Tracing substitutions in a nanobody against ThiS

The target is the thiamine biosynthesis protein ThiS from Flavobacteriaceae: MITIQVNDKTQTFLENLTVYQLIGQLNIQTNGIAVAVNNDVISKPNWETRELVDQDNILIIKSTQGG

The starting binder is a nanobody: EVQLVESGGGLVQPGRSLTLSCAASGFTISSYTLGWYRQAPGKQRELVAAILKRVTLYADSVKGRFTISRDNAKNSIYLQMNSLRPEDTALYYCAALGPLDLDLLYWGQGTQVTVSS

This is the structural model for those sequences.
Amino acid sequence: MITIQVNDKTQTFLENLTVYQLIGQLNIQTNGIAVAVNNDVISKPNWETRELVDQDNILIIKSTQGG
Amino acid sequence: EVQLVESGGGLVQPGRSLTLSCAASGFTISSYTLGWYRQAPGKQRELVAAILKRVTLYADSVKGRFTISRDNAKNSIYLQMNSLRPEDTALYYCAALGPLDLDLLYWGQGTQVTVSS
């Protein structure tokens, strides 16, 4: 069981998961977003391999804004 | 009434520095994600840097040159821009993301940064 912060909101999972799995579990659209884990920016090709561990702090934000 | 007010833009030579400020009113910034975006003519508005509590995120194009910071006592965020380049020329916006979703809720009016010889 791990406990992480996503945009300052506590999320608890039974086991470790990747950034890709986190985004899927939260139903976040992947288009035009940026992700940092503990100040380390994780590019989209690396979402499937970056594993999250207990106490990680994740920041997710839109990286482009049309209009 | 919620407002974000940017200041500190100007015309500078390449290689110089500027500090942008964004003062928030009508809400307390401590629990919000705040960020700097910029828009050059003919381009989409793009993220430059964001901060939520102790976590920061920088666009690759500015990493190592720009630093975002937060001063909760002044209800303000800052962008220190070092080693400015002509391609940093843009209208810079402060923005806030609400605590419960990813949509940007509040935008400032922007401050112009022009980097030219």

Numbering runs sequentially along each chain, not by an antibody scheme. The binder's CDR2 loop lies across target strand residues A34 to A36, L59 and I61 and reaches target loop residues N7 and D8. CDR3 meets target I28, I60 and K62, while the framework follows target K62 to Q65.

Nothing here is measured: structures and binding outcomes are all computational predictions. Each mutant is made from, and compared with, the best binder so far, called the incumbent.

The first mutant combines K53S, V55M and P99L. Beforehand, K53 forms a salt bridge with target D8, V55 rests on target N57 and L59, and P99 grazes target N7. Binding is expected to increase, and this becomes the incumbent. The salt bridge goes, but M55 adds target I58, L99 makes a backbone hydrogen bond to target N7, and binder L57 reaches target V41. This mutant alone cannot assign the credit.

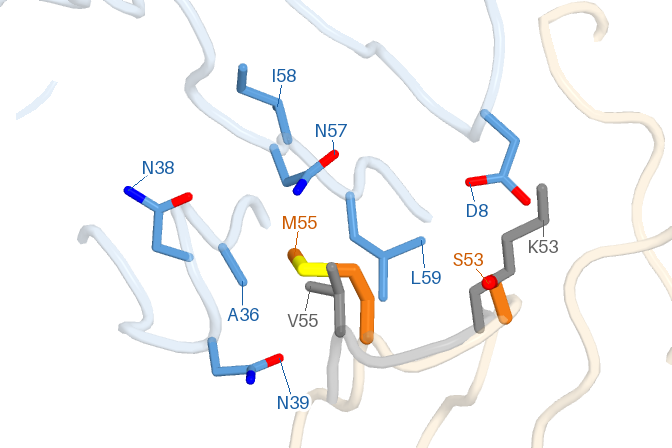
V55M and K53S near target D8, N57, I58 and L59, with old side chains gray, new ones orange and target residues blue. Here and below, any dashes link polar atoms that lie close in one sampled model; the text goes by what most predictions agree on, which may be fewer bonds.

L52R replaces a leucine lying against target N7, D8 and L59. With it, the binder is expected to bind less tightly. Arginine hydrogen-bonds to the target N7 backbone but leaves target L59, and binder L100 loses target V6. The new bond probably cannot repay the lost hydrophobic contact.

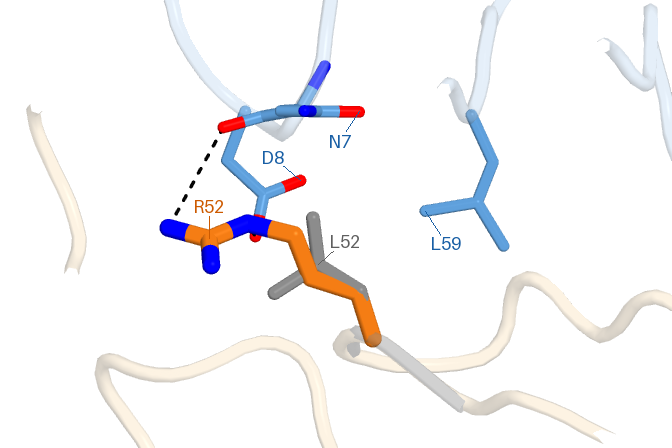
L52R beside target N7, D8 and L59.

R54N alters a residue that only brushes target N39. Predicted binding moves neither up nor down, so the incumbent stays. Asparagine is equally peripheral, and a new hydrogen bond from binder S53 to target D8 brings no evident benefit.

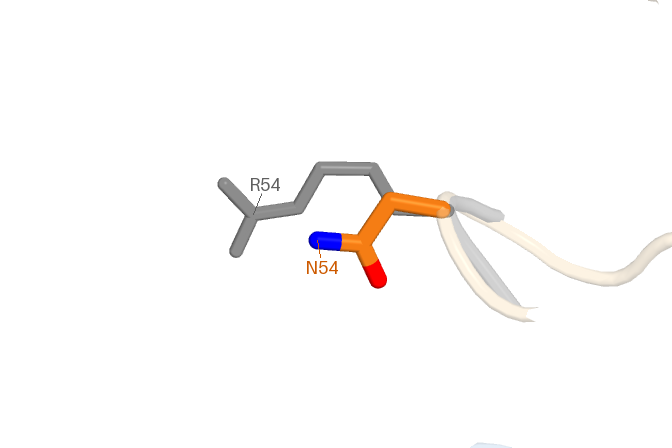
R54N, with no target residue near enough to draw.

Next come L99S, L100Y and D103W. L99 has its backbone bond to target N7, L100 touches target V6 and K9, and D103 has no steady partner in the incumbent. The modelled interaction weakens. S99 loses the bond, Y100 keeps only target K9, W103 finds no partner, and binder L102 leaves target K62. CDR3 seems to loosen as a whole.

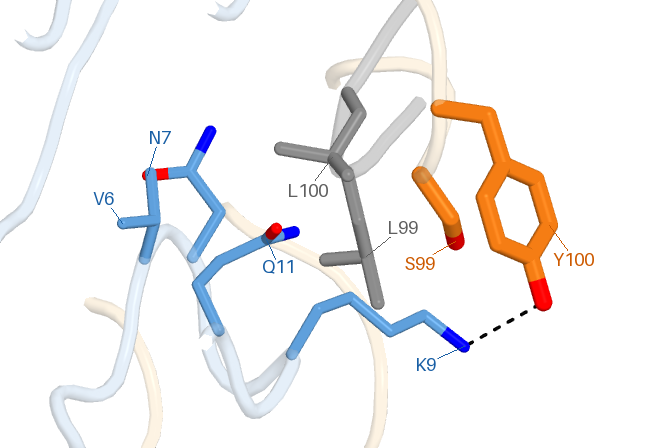
L100Y and L99S near target V6, N7, K9 and Q11.

Another mutant carries L57S, L100N and L102W. L57 covers target A34, V35, A36 and V41, L100 meets target V6 and K9, and L102 meets target I60 and K62. It is predicted to lose much of its affinity. No reliable bound arrangement emerges, so contacts cannot explain why, though exchanging two interface leucines for polar residues is a plausible cause.

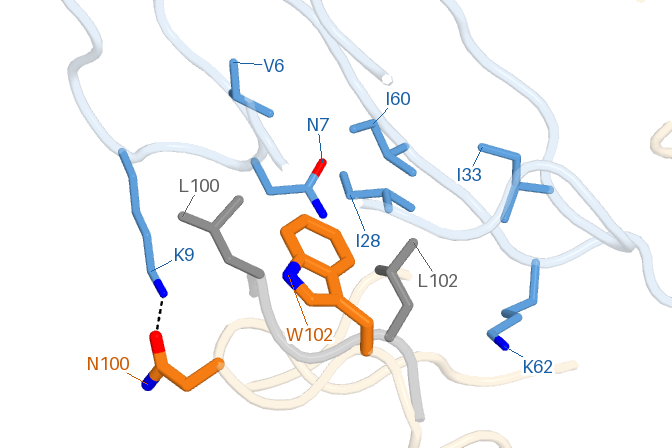
L102W and L100N near target V6, K9, I60 and K62.

L102D changes only the leucine on target I60 and K62. It would seem to leave predicted affinity lower. Aspartate makes no lasting contact despite the nearby lysine, while binder L99 loses its bond to target N7 and binder L100 leaves target V6. Leucine probably anchors the loop through nonpolar contact, which even a lysine's long stem can offer.

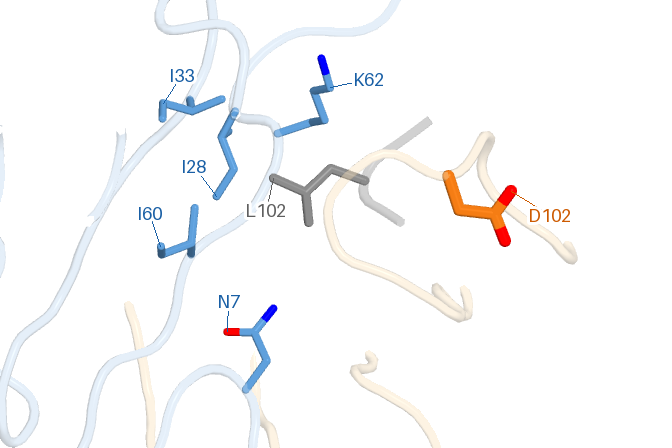
L102D near target I28, I60 and K62.

L99P restores the starting proline where leucine makes a backbone bond to target N7. Binding is expected to stay level, and the incumbent keeps L99. Proline merely skims target K9, suggesting that the bond is dispensable.

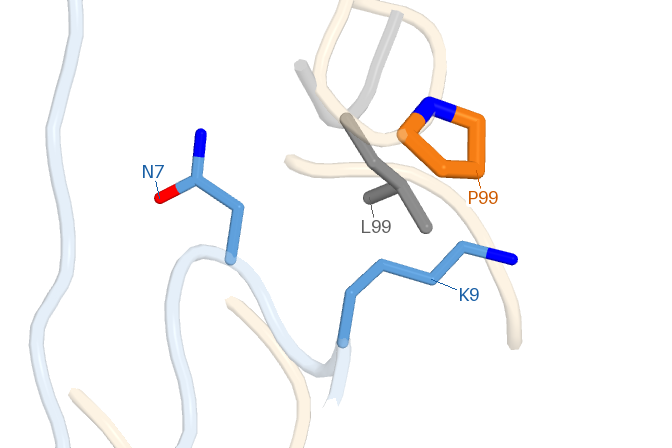
L99P beside target N7 and K9.

S53K restores the starting lysine where serine hardly reaches target D8. The binder is expected to bind just as tightly, and S53 stays. The salt bridge returns without benefit, perhaps because water competes for both charges. Since neither reversal matters alone, V55M is the likeliest source of the first mutant's gain.

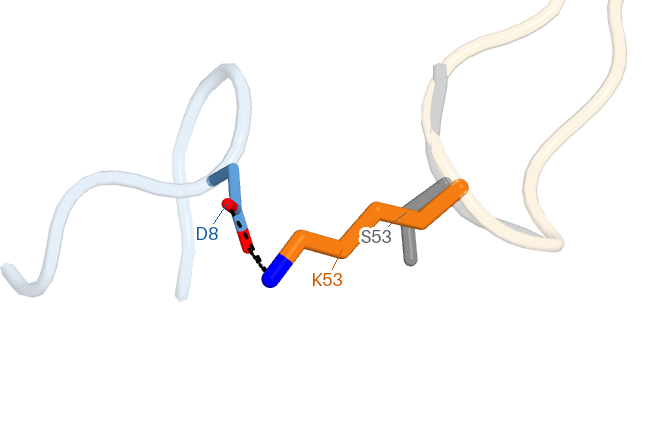
S53K beside target D8.

T33F, L57H and Y58I arrive together. T33 touches target I61, L57 covers target A34 to A36 and V41, and Y58 grazes that same valine. Computed binding moves sharply downward. The complex is too uncertain for contacts to be read, but crowding at binder position 33 or polarity at 57 could be responsible.

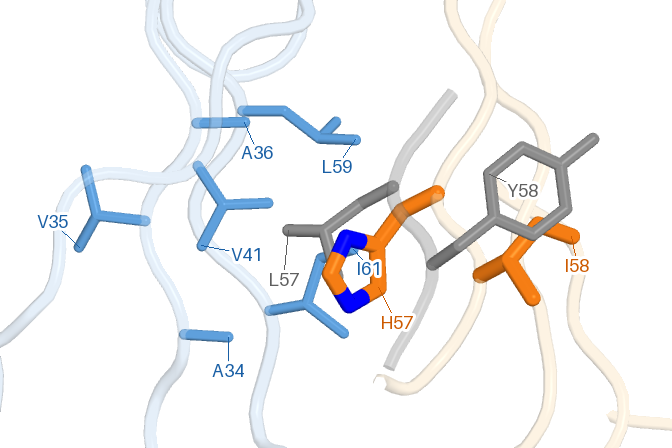
L57H and Y58I near target A34, V35, A36 and V41.

A50S adds a hydroxyl to an alanine sitting against target I61. The predicted interaction weakens. Serine makes only glancing contact with target L59 and I61, likely because these hydrocarbon side chains offer its hydroxyl no hydrogen-bond partner.

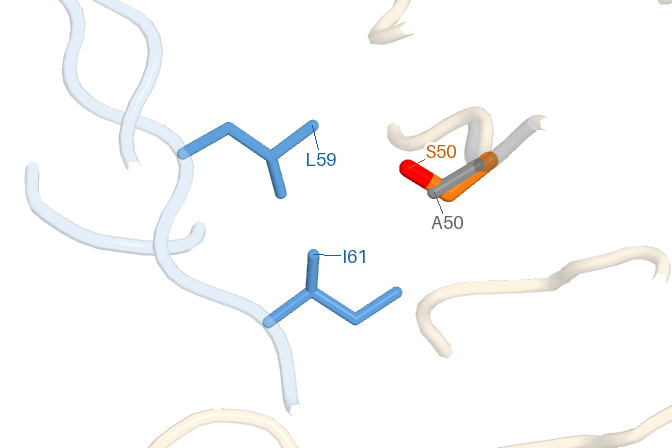
A50S beside target L59 and I61.

L97Q replaces a leucine resting on target I61 and K62. This mutant is predicted to gain affinity and becomes the incumbent. Glutamine still touches target I61 and hydrogen-bonds to the backbone of target I60 and K62. Binder S53 also bonds to target D8, and binder L104 meets target K62. The amide probably satisfies strand backbone groups that leucine could only cover.

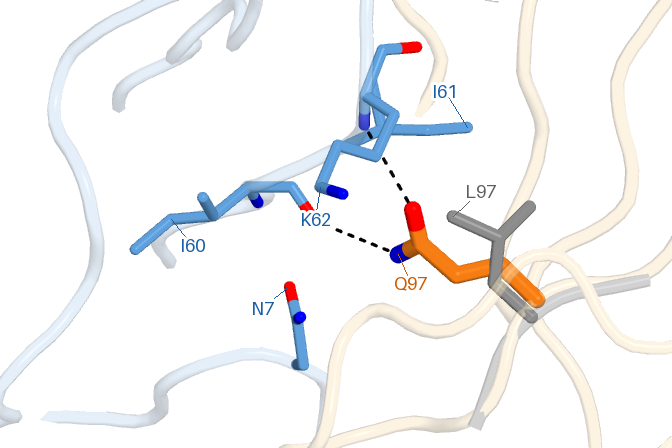
L97Q beside target I60, I61 and K62.

A50L, S53Y and L57W enlarge three side chains. A50 touches target I61, S53 bonds to target D8, and L57 covers the patch around target A36. Predicted affinity ends up far lower. The binder cannot be placed with confidence, so overcrowding beneath CDR2 is only a guess.

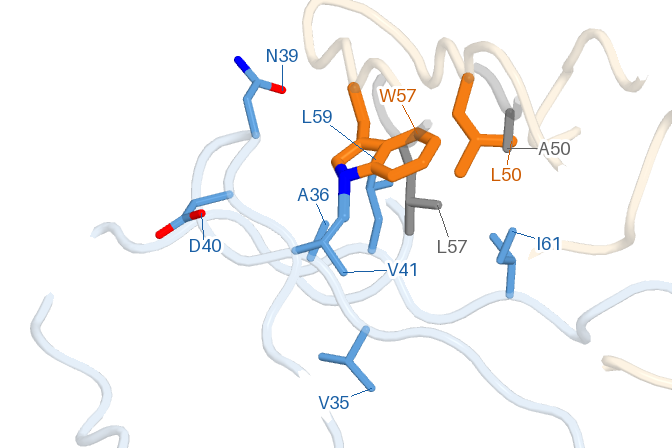
L57W and A50L near target A36, V41, L59 and I61.

The next substitutions are L52K, L100W and L104Q. In the incumbent, L52 touches target N7, D8 and L59, L100 touches target K9, and L104 touches target K62. Binding is expected to decrease greatly. K52 loses target L59, Q104 disengages, W100 shifts to target V6 and L26, and binder S53 loses its hydrogen bond. A salt bridge from binder D103 to target K62 does not compensate. The resemblance to L52R suggests, without proving, that leaving target L59 is costly.

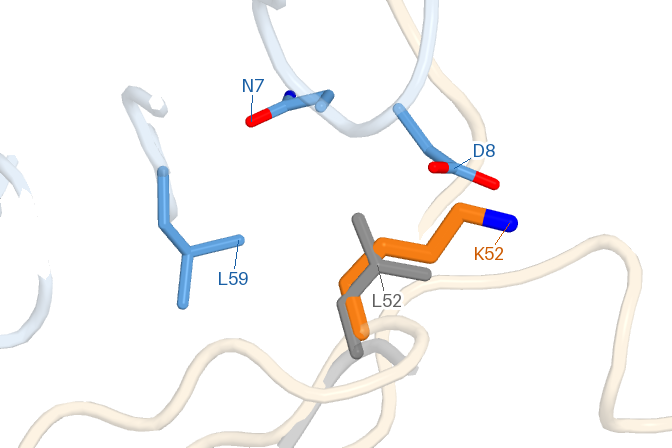
L52K beside target N7, D8 and L59.

T56N, Q97W and L99T all alter hydrogen-bonding positions. T56 and L99 make backbone bonds to target N39 and N7 respectively, and Q97 bonds to target I60 and K62. The binder is expected to bind far less tightly. N56 and T99 keep their bonds, but W97 retains only contact with target I61. Binder T33, S53 and L102 also lose contacts, while T99 and L100 gain some. Losing the glutamine amide is a likely cause, though it is not isolated here.

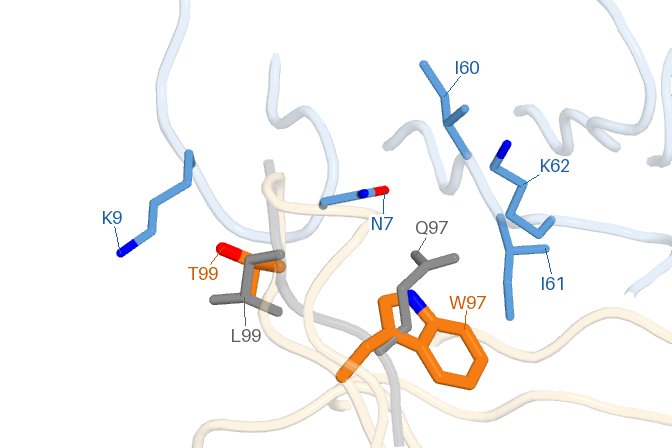
Q97W and L99T near target N7, K9, I60, I61 and K62.

L57Q changes just the leucine over target A34, V35, A36 and V41. Per the model, binding moves downward. Glutamine bonds to the target L59 backbone but gives up target V35 and V41. The exchange that helps at binder position 97 seems here to sacrifice too much hydrophobic packing.

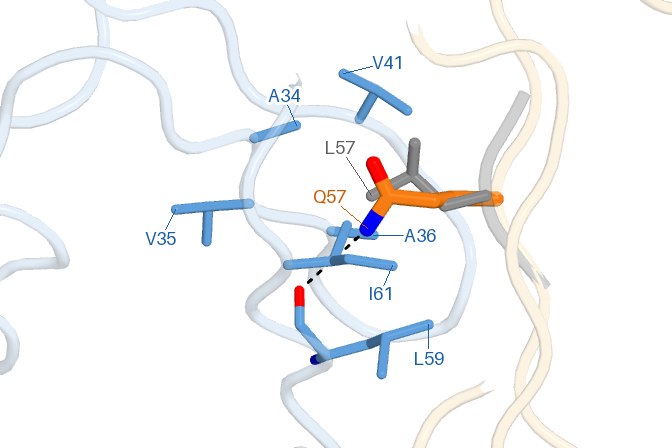
L57Q near target A34, V35, A36, V41 and L59.

T33V, L52V and L105E follow. T33 touches target I61, L52 touches target N7, D8 and L59, and L105 has no steady partner. The modelled interaction strengthens, making this the incumbent. V33 adds target N7, V52 keeps target N7 and L59, and E105 stays unengaged. Binder A50 gains target L59, binder M55 gains target A36, and binder S53 trades its bond to target D8 for simple contact. The compact valines may let the surfaces settle closer, but no single substitution can be credited.

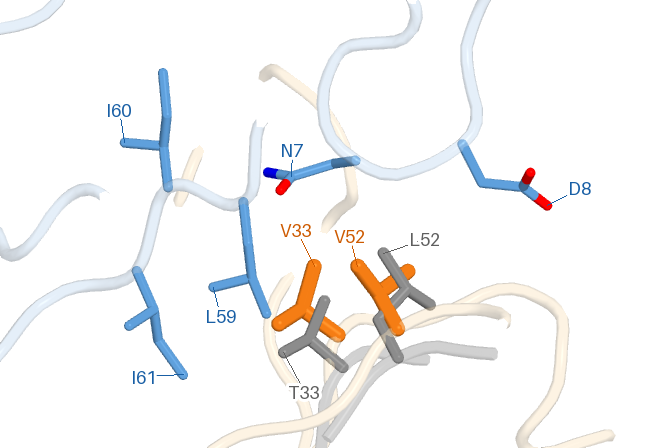
L52V and T33V near target N7, D8, L59 and I61.

L104K replaces a leucine leaning on target K62. The mutant is predicted to keep the affinity of the incumbent and is not adopted. Lysine makes no steady contact, while binder Y37 meets target S63 and binder D103 forms a salt bridge with target K62, possibly offsetting the loss.

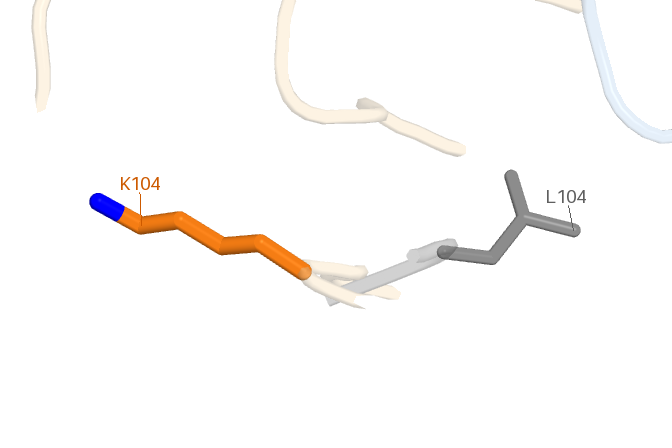
L104K, with the old binder laid onto the new pose and no target residue near enough to draw.

L104I swaps that same leucine on target K62 for its isomer. It would seem to leave predicted affinity where it was, so L104 stays. Isoleucine scarcely reaches the lysine, suggesting that this contact contributes little.

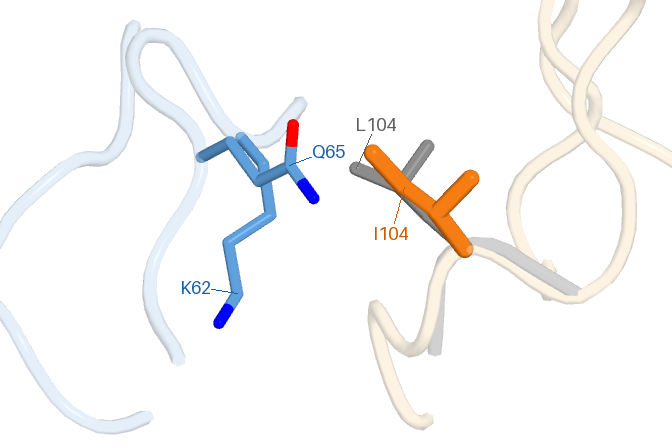
L104I near target K62 and Q65.

S53G removes a side chain that touches target D8. Binding is expected to stay level, and the incumbent stands. Glycine nearly loses the contact, which again suggests that little depends on this pairing.

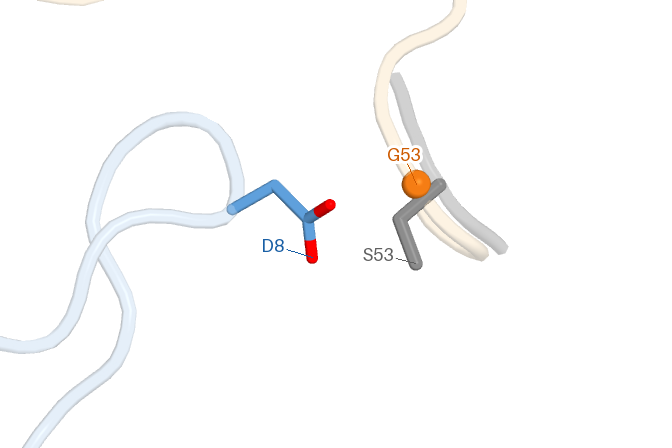
S53G beside target D8.

The best design overall carries T33V, L52V, K53S, V55M, L97Q, P99L and L105E. It has a confidently modelled interface and is predicted to bind far better than the start: EVQLVESGGGLVQPGRSLTLSCAASGFTISSYVLGWYRQAPGKQRELVAAIVSRMTLYADSVKGRFTISRDNAKNSIYLQMNSLRPEDTALYYCAAQGLLDLDLEYWGQGTQVTVSS

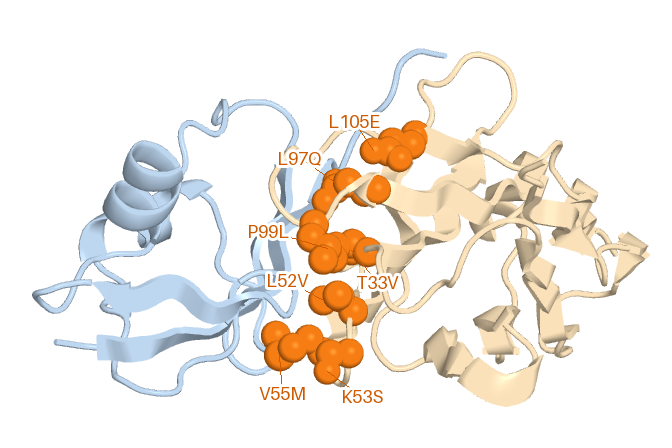
The final complex, with the target pale blue, the binder pale orange and side chains that differ from the start as orange spheres.

The predictions favor a closely fitted nonpolar surface over target A34 to A36, V41, L59 and I61. On the binder, that means leucine at 57, alanine at 50, probably methionine at 55, and the valines at 33 and 52, which are supported only as part of a group. In CDR3 they favor glutamine at 97, bonding to the backbone of target I60 and K62, and leucine at 102, against target I28, I60 and K62. Binder framework residues Y37, R45, L47 and W107 hold target I61 to Q65, though no mutant tests them.

Binder positions 53, 54, 99 and 104 tolerate the single substitutions tried, and added salt bridges bring no evident gain. The predictions disfavor polar residues at binder positions 50 and 57, long positive side chains at 52 and aspartate at 102. Less certainly, because the evidence comes from combined substitutions, they also disfavor bulky replacements at 33, 50, 57 and 97.